The binder covered a surface of strands and adjoining loops on a DUF4357 domain-containing protein from Paenibacillus. Aromatic and aliphatic side chains lay there alongside polar and charged ones.

Target sequence: MYRLYDPKTNGFALAEFNPNASTKHMHITIKPGSQLAANEVKSGFIANQRSVLLKEGKIVLRNNFYVVLNDVSFSSSGSAAMIMGRHPGSGADRWEHIQTGKSLRMISDEQGMQFEDEEAEIEG

Starting minibinder, 83 residues: MTKEEVKEKQKELLAILKKYPKAYKKVMKAQRDFLKNGVTEDNLDDFFLIFTETLSKLGFSGKEIAKYGTSSYMVMESLIAAQ

Here is the predicted structure of the unmutated complex.
């Protein structure tokens, strides 16, 4: 299990890392109870995904956050962008293993896994 | 977070929640439901959603929700491993 906390927006999430997912943009599954930033954004990706997830009933606006109600999957950078309400730089550097505090990048490198952090949609 | 840090954060959290009997009962019920209805990912998700929503309604800061959300998840995850 991995966590991301953004002190700028107070976005907070727990997520699973699924390196064997059928596509790379489904490697991160954000868990119910996670809190996505609800700040105004210029990102077409963040705005579009908020609209899609609201329509599907997978998030709801409560207490200045989009609260996750069901599993939602993104790339490591796409998921980080949704939580932080902005471009994360690299999602793999922002997700932290909850037991060790190691970044997703560090864990992936140690295990010899190669994964691509998909940044194209969020101008990464 | 280490096992010792988890224990410390849980002790802090329980001391705070005892001041809010309705919230304490809601969190404790969610924990019992997880343990008694089957140790499954769906039941853990239900616990975590109830937990974060309960703290948010009490006005916990984002930093506090992140801290106590992480420690509480790790407790529940360790209970899965003990099954």
């Amino acid at each position: 299990m991995y966590r991301l906390y953004d002190p700028k927006t107070n976005g907070f999430a727990l997520a699973e890392f699924n390196p064997n997912a059928s596509t790379k943009h489904m490697h991160i599954t954000i868990k119910p109870g996670s809190q996505l930033a609800a700040n105004e954004v210029k990102s077409g990706f963040i705005a579009n995904q908020r609209s899609v997830l609201l329509k599907e009933g997978k998030i709801v606006l409560r207490n200045n956050f989009y609260v996750v109600l069901n599993d939602v999957s993104f790339s490591s950078s796409g998921s980080a962008a949704m939580i932080m309400g902005r471009h994360p730089g690299s999602g793999a550097d922002r997700w932290e293993h909850i037991q060790t505090g190691k970044s997703l990048r560090m864990i992936s490198d140690e295990q010899g896994m190669q994964f691509e952090d998909e940044e194209a949609e969020i101008e990464g | 977070m280490t096992k010792e840090e988890v224990k410390e954060k849980q002790k802090e959290l329980l001391a705070i929640l005892k001041k809010y009997p309705k919230a304490y009962k809601k969190v404790m019920k969610a924990q019992r439901d997880f343990l008694k209805n089957g140790v499954t990912e769906d039941n853990l998700d239900d616990f975590f959603l109830i937990f974060t929503e309960t703290l948010s309604k009490l006005g916990f800061s984002g930093k506090e929700i992140a801290k106590y959300g992480t420690s509480s998840y790790m407790v529940m995850e360790s209970l899965i491993a003990a099954q």

Binder helix 3 lay across target Phe12, Leu14 and Gly33 and reached Arg62 and Asn63, while helix 4 met target Arg3, Tyr5, Ile98 and Gln99. Structures and binding outcomes were computed, not measured, with each outcome resting on the score of a predicted interface. In each round a script mutated the parent, meaning the best design so far, and the variant was compared with it.

## Round 1: K57D

K57D, in helix 3, raised predicted affinity and was carried forward. Lys57 had only grazed target Asn63, whereas Asp57 formed a hydrogen bond with it. A carboxylate can accept a hydrogen bond from an amide, and it probably also suited the neighboring target Arg62 better than a positive charge did.

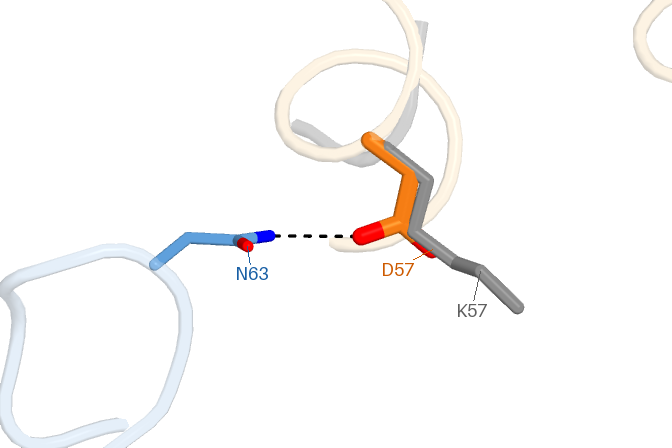
K57D beside target Asn63, with the old side chain in gray, the new one in orange and the target in blue. In every panel, a dashed line is a polar contact in that particular model; only those that persist from model to model count as bonds in the text.

## Round 2: E41D and F48I

The helix 3 pair E41D and F48I was far inferior by the score and was discarded. The model could not place this variant reliably. In the parent, Glu41 sat near the like charge of target Glu16, and Phe48 rested against target Phe12, Leu14 and Gly33. Losing that broad ring was a plausible cause, although neither mutation was tested alone.

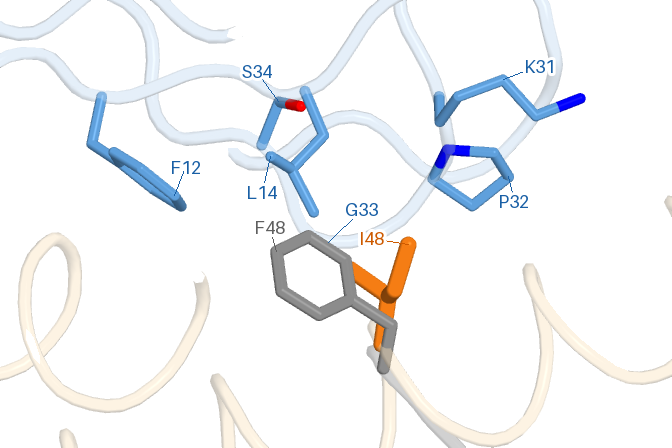
F48I with target Phe12, Leu14 and the segment from Lys31 to Ser34.

## Round 3: E53V and A66H

With E53V in helix 3 and A66H in helix 4, the design was predicted to bind worse, and the parent stayed. Val53 still touched target Arg62, whose salt bridge passed from binder Glu53 to Asp57. His66, like alanine, contacted target Arg3, Tyr5 and Phe12. However, backbone hydrogen bonds vanished from binder Met1 to target Ile98 and Gln99, and from binder Lys63 to target Tyr5, which may explain the decline.

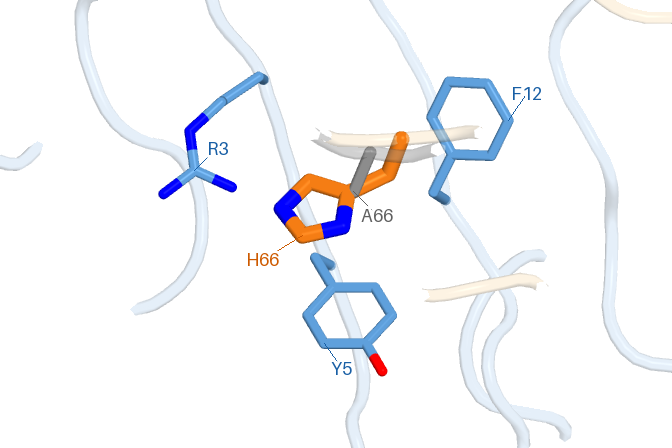
A66H with target Arg3, Tyr5 and Phe12.

## Round 4: G69A and T70E

G69A and T70E, both in helix 4, were together computed to be strongly unfavorable and were dropped. Ala69 made fuller contact with target Phe12 than glycine had, and Glu70 replaced threonine's hydrogen bond to target Arg3 with a salt bridge. Meanwhile, binder Phe48 lost its packing against target Phe12, Leu14 and Gly33, a cost that apparently outweighed the local gains.

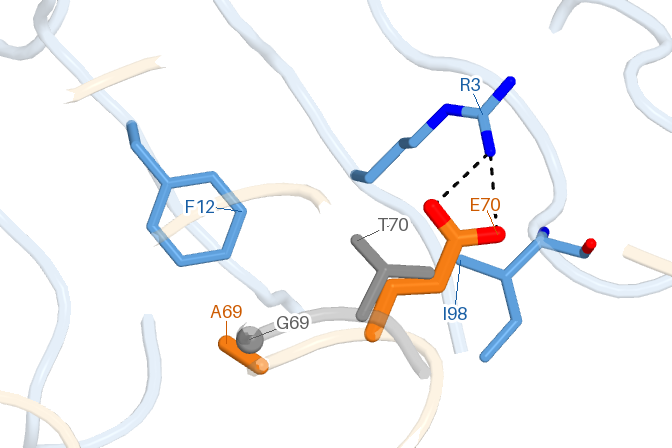
T70E and G69A near target Arg3, Phe12 and Ile98.

## Round 5: A66H

A66H alone made binding much less likely, by the model, and was not kept. Ala66 had nestled against target Tyr5 and Phe12 with its backbone hydrogen-bonded to Arg3. The histidine variant had no dependable docked position, so its contacts could not explain the result.

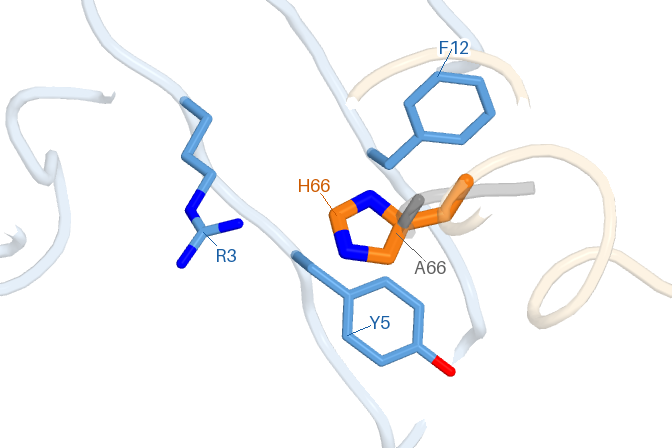
A66H in helix 4, facing target Arg3, Tyr5 and Phe12.

## Round 6: K9L and E53V

Combining K9L in helix 1 with E53V gave higher predicted affinity, and both mutations joined K57D in the parent. Position 9 had no consistent target contact before or after. Val53 stayed against target Arg62, binder Asp57 took over the salt bridge from Glu53, and binder Ile65 gained contact with target Gln35. One acid near Arg62 may have been enough, but the benefit could not be assigned to either mutation.

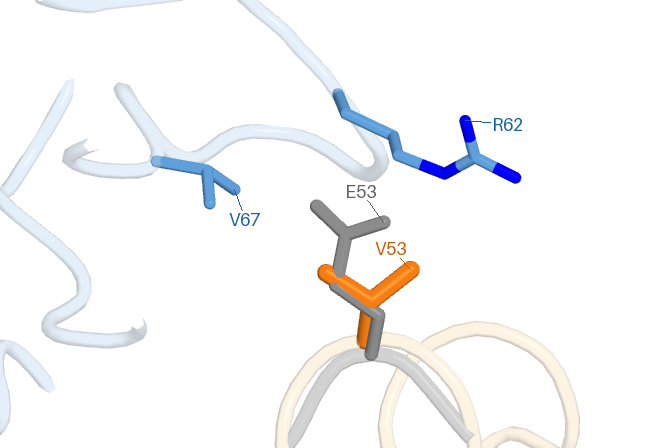
E53V beside target Arg62 and Val67.

## Round 7: S56H and T70D

Predicted affinity was far lower with S56H in helix 3 and T70D in helix 4, and neither was retained. His56 kept serine's hydrogen bond to target Asn63, added one to Gln35, and reached target Phe65 and Val67. Asp70 formed a salt bridge with target Arg3 but gave up threonine's contact with Ile98. Binder Met1 also lost its backbone bonds to target Ile98 and Gln99, and binder Ile65 left target Phe12. The added polar contacts evidently did not compensate.

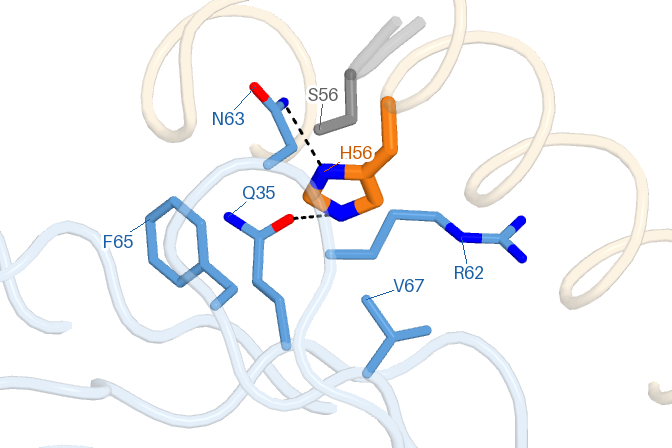
S56H among target Gln35, Arg62, Asn63, Phe65 and Val67.

## Round 8: L49V and I65L

L49V in helix 3 and I65L in helix 4 left the score about level, so the parent stood. The shorter Val49 kept target Gly33 and exchanged Leu69 for Pro32, while Leu65 only brushed isoleucine's target partners, Phe12 and Gln35. Binder Val53 gained target Val67, and binder Glu77 lost its hydrogen bond to target Gln99. These shifts may have offset one another.

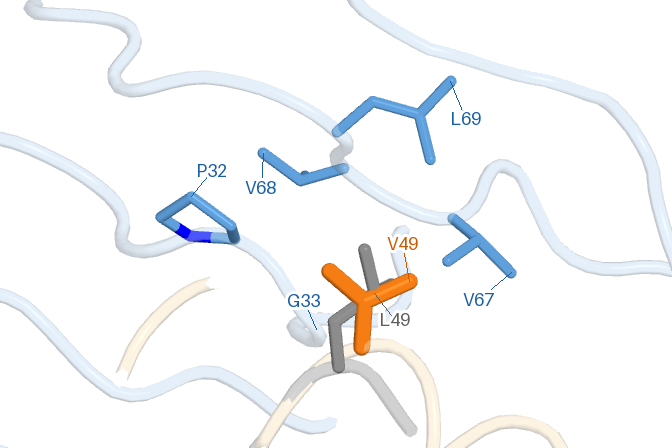
L49V with target Pro32, Gly33 and Val67 through Leu69.

## Round 9: A66P and G69E

The helix 4 variant carrying A66P and G69E was predicted to bind far worse and was set aside. It docked differently, with Glu69 forming a salt bridge to target Arg3 where glycine had merely skimmed Phe12. Pro66 kept contact with target Phe12 but lost Tyr5 and the backbone bond to Arg3. Proline can distort a helix and glutamate needs much more room than glycine, so either could have moved the binder.

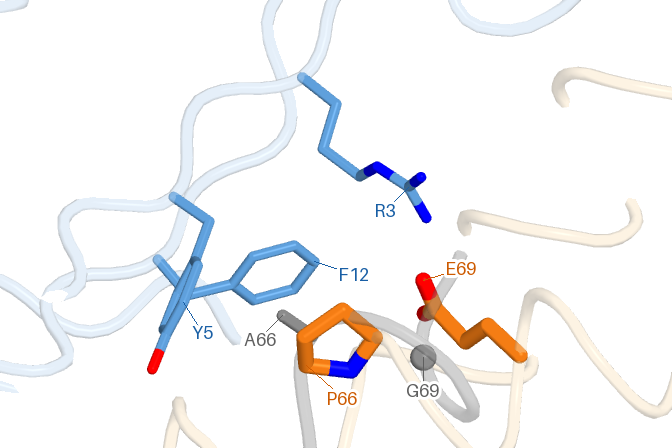
A66P and G69E with target Arg3, Tyr5 and Phe12.

## Round 10: G62W

By the score, G62W in helix 4 was far inferior, and it was rejected. Gly62 had lain lightly against target Tyr5 and Asn10, whereas tryptophan pressed on target Asn10, Gln35 and Phe65. Binder Lys63 lost both its backbone bond and its packing with target Tyr5, and binder Ile65 lost target Phe12. The large ring probably wedged this part of the helix away.

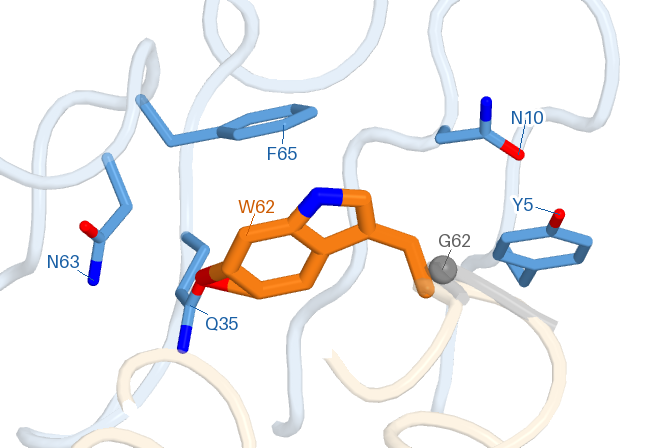
G62W amid target Tyr5, Asn10, Gln35, Asn63 and Phe65.

## Round 11: S56T and T70E

Pairing S56T with T70E sharply lowered predicted affinity, leaving the parent in place. Thr56 touched target Asn63 without serine's hydrogen bond, and Glu70 again formed a salt bridge with target Arg3. Binder Thr52 gained target Gln35, but binder Phe48 lost target Phe12 and binder Met1 lost its backbone bonds. Every variant with an acid at position 70 fared badly, suggesting that threonine fitted better, although each carried a second mutation.

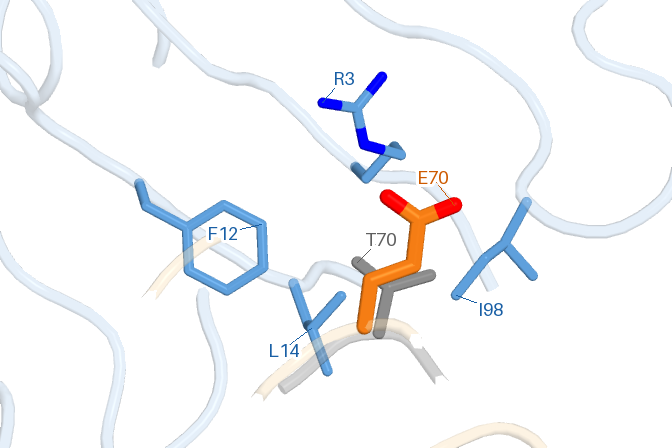
T70E with target Arg3, Phe12, Leu14 and Ile98.

## Round 12: D45Y and I65F

D45Y in helix 3 with I65F in helix 4 was computed to be roughly neutral and was not adopted. Tyr45 lay against target Lys31 and Pro32, removing both a salt bridge to Lys31 and a likely repulsion from target Asp71. The binder's new Phe65 kept target Phe12 and Gln35. New backbone hydrogen bonds to target Asn63 and Asn10 perhaps balanced the contacts lost between binder Phe48 and target Phe12, and between binder Lys63 and target Tyr5.

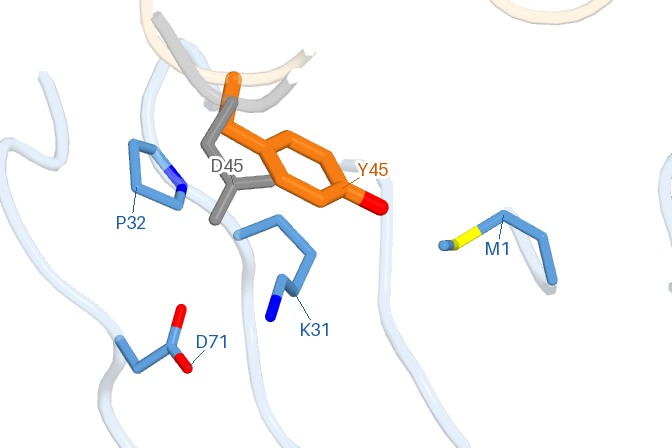
D45Y near target Met1, Lys31, Pro32 and Asp71.

## Round 13: V53Y and E77I

The model rated the design with V53Y in helix 3 and E77I in helix 4 much less likely to bind, and it was dropped. Tyr53 kept target Arg62 and added Val67, while Ile77 could not preserve glutamate's hydrogen bond to target Gln99. Binder Ile65 also came off target Phe12. The bulky tyrosine may have shifted the fit, but its effect was not isolated.

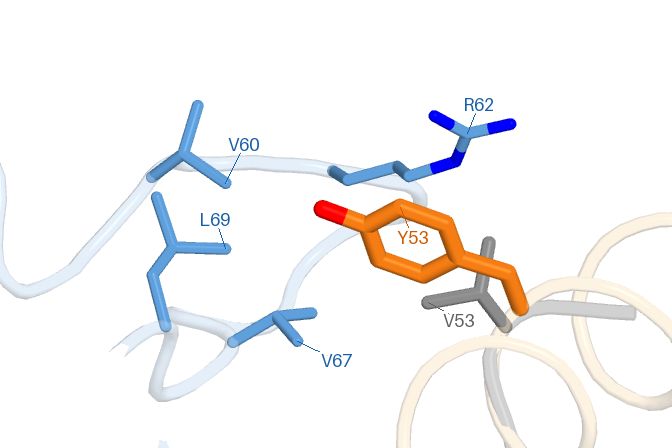
V53Y with target Val60, Arg62, Val67 and Leu69.

## Round 14: A66H

A66H, now on the parent containing Leu9 and Val53, left predicted affinity about unchanged, and alanine was retained. His66 lay against target Tyr5 and Phe12 without the backbone bond to Arg3. Other contacts were reshuffled: target Phe12, for example, gained binder Thr52 and lost Phe48. These changes did not explain the contrast with round 5. The variant differed from that of round 3 only by K9L, pointing to an indirect role for Leu9 or to variability in the predictions.

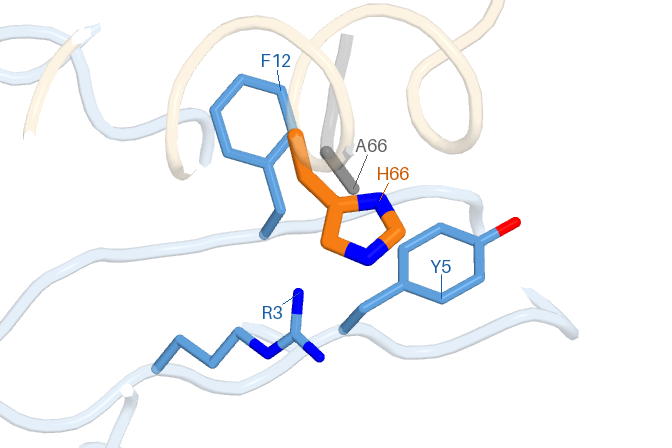
A66H alongside target Arg3, Tyr5 and Phe12.

## Round 15: K63L

The K63L variant, altered in helix 4, was predicted to bind about as well as the parent and did not replace it. Leucine reproduced lysine's packing and backbone hydrogen bond with target Tyr5. This site seemed to use the main chain and nonpolar carbons, with little need for charge.

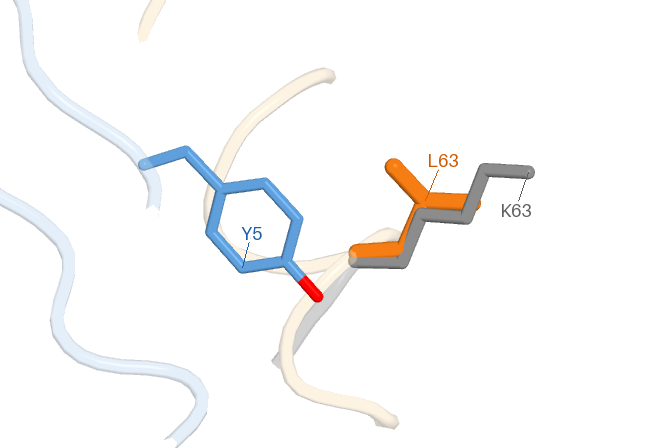
K63L next to target Tyr5.

## Round 16: E8A and F48L

E8A in helix 1 with F48L in helix 3 was computed to be unfavorable and was discarded. Neither residue at position 8 engaged the target consistently. Leu48 no longer reached target Phe12 and made only glancing contact with Leu14 and Gly33. Helix 4 also lost contacts with target Arg3, Phe12 and Gln99. As in round 2, an aliphatic side chain appeared a poor substitute for the ring, though again in a double mutant.

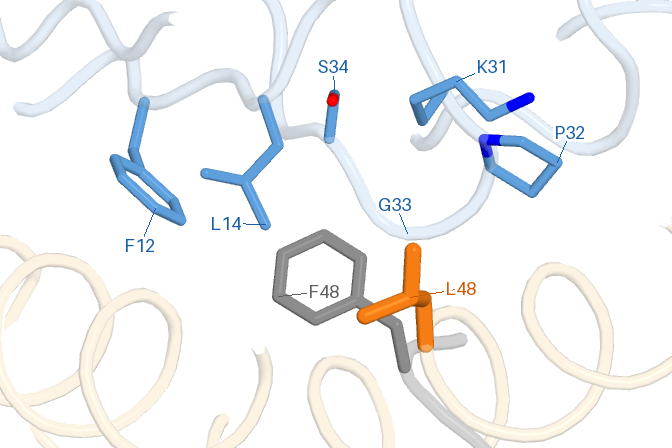
F48L with target Phe12, Leu14 and Lys31 through Ser34.

## Round 17: E77F

E77F in helix 4 made little difference by the score and was not carried forward. Glutamate's hydrogen bond to target Gln99 disappeared, and Phe77 found no lasting partner. That bond therefore seemed dispensable, making its loss an unlikely sole explanation for round 13.

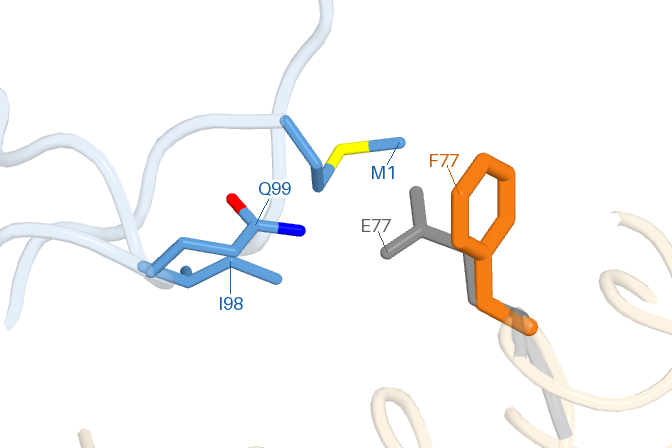
E77F near target Met1, Ile98 and Gln99.

## Round 18: G62P

Predicted affinity was lower with G62P in helix 4, so glycine stayed. Proline settled against target Asn10 and Phe65, where glycine had only grazed Tyr5 and Asn10. Binder Lys63 lost its backbone bond to target Tyr5, and binder Ile65 lost target Phe12 and Gln35. Similar losses with tryptophan suggested that this position had little room for a side chain.

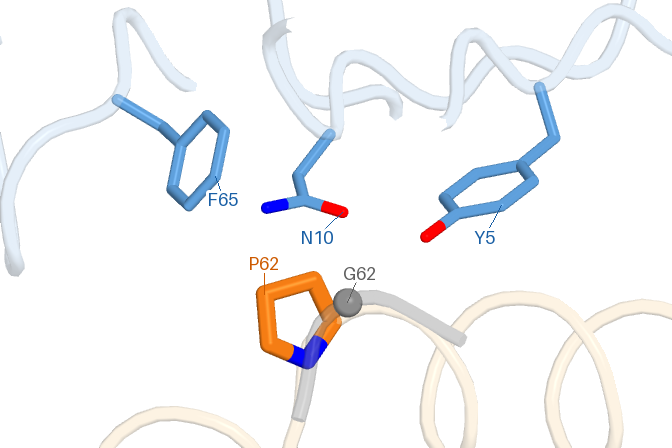
G62P with target Tyr5, Asn10 and Phe65.

## The final design and the target's preferences

The best design was that of round 6, carrying K9L, E53V and K57D. It was far superior to the start by the score, and its interface was predicted with confidence.

Final sequence: MTKEEVKELQKELLAILKKYPKAYKKVMKAQRDFLKNGVTEDNLDDFFLIFTVTLSDLGFSGKEIAKYGTSSYMVMESLIAAQ

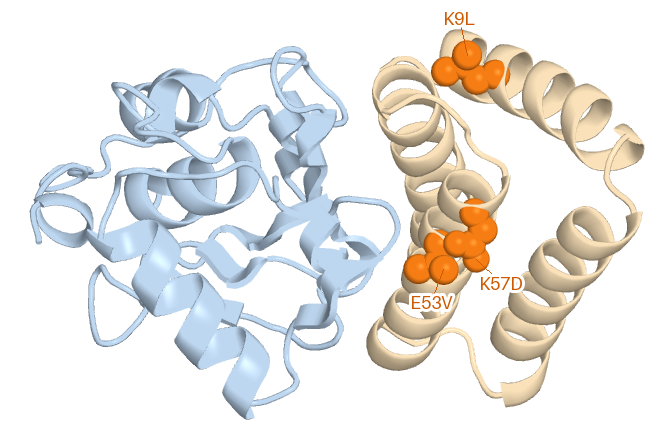
The whole final complex, with the target in pale blue, the binder in pale orange and the side chains changed by K9L, E53V and K57D as orange spheres.

On binder helix 3, the predictions favored an aromatic Phe48 over target Phe12, Leu14 and Gly33, with binder Leu49 and Thr52 also covering that glycine. At target Arg62 and Asn63, they favored an acidic Asp57, accompanied by a compact Val53 and a small, hydrogen-bonding Ser56. On helix 4, they favored Gly62 and Ala66, whose small size probably let the backbone at positions 63 and 66 bond to target Tyr5 and Arg3. A hydrophobic residue at 65 covered target Phe12, and a neutral Thr70 met target Arg3 and Ile98. Binder Met1 added backbone bonds to target Ile98 and Gln99, while the charges at binder positions 63 and 77 appeared optional.

The predictions argued against tryptophan or proline at 62, and histidine at 66 was at best neutral. With the weaker evidence of paired mutations, they also disfavored aliphatic residues at 48, tyrosine at 53, proline at 66 and acids at 69 or 70. A new salt bridge or a larger side chain generally brought no predicted benefit when it displaced the existing packing on target Phe12 or the backbone hydrogen bonds.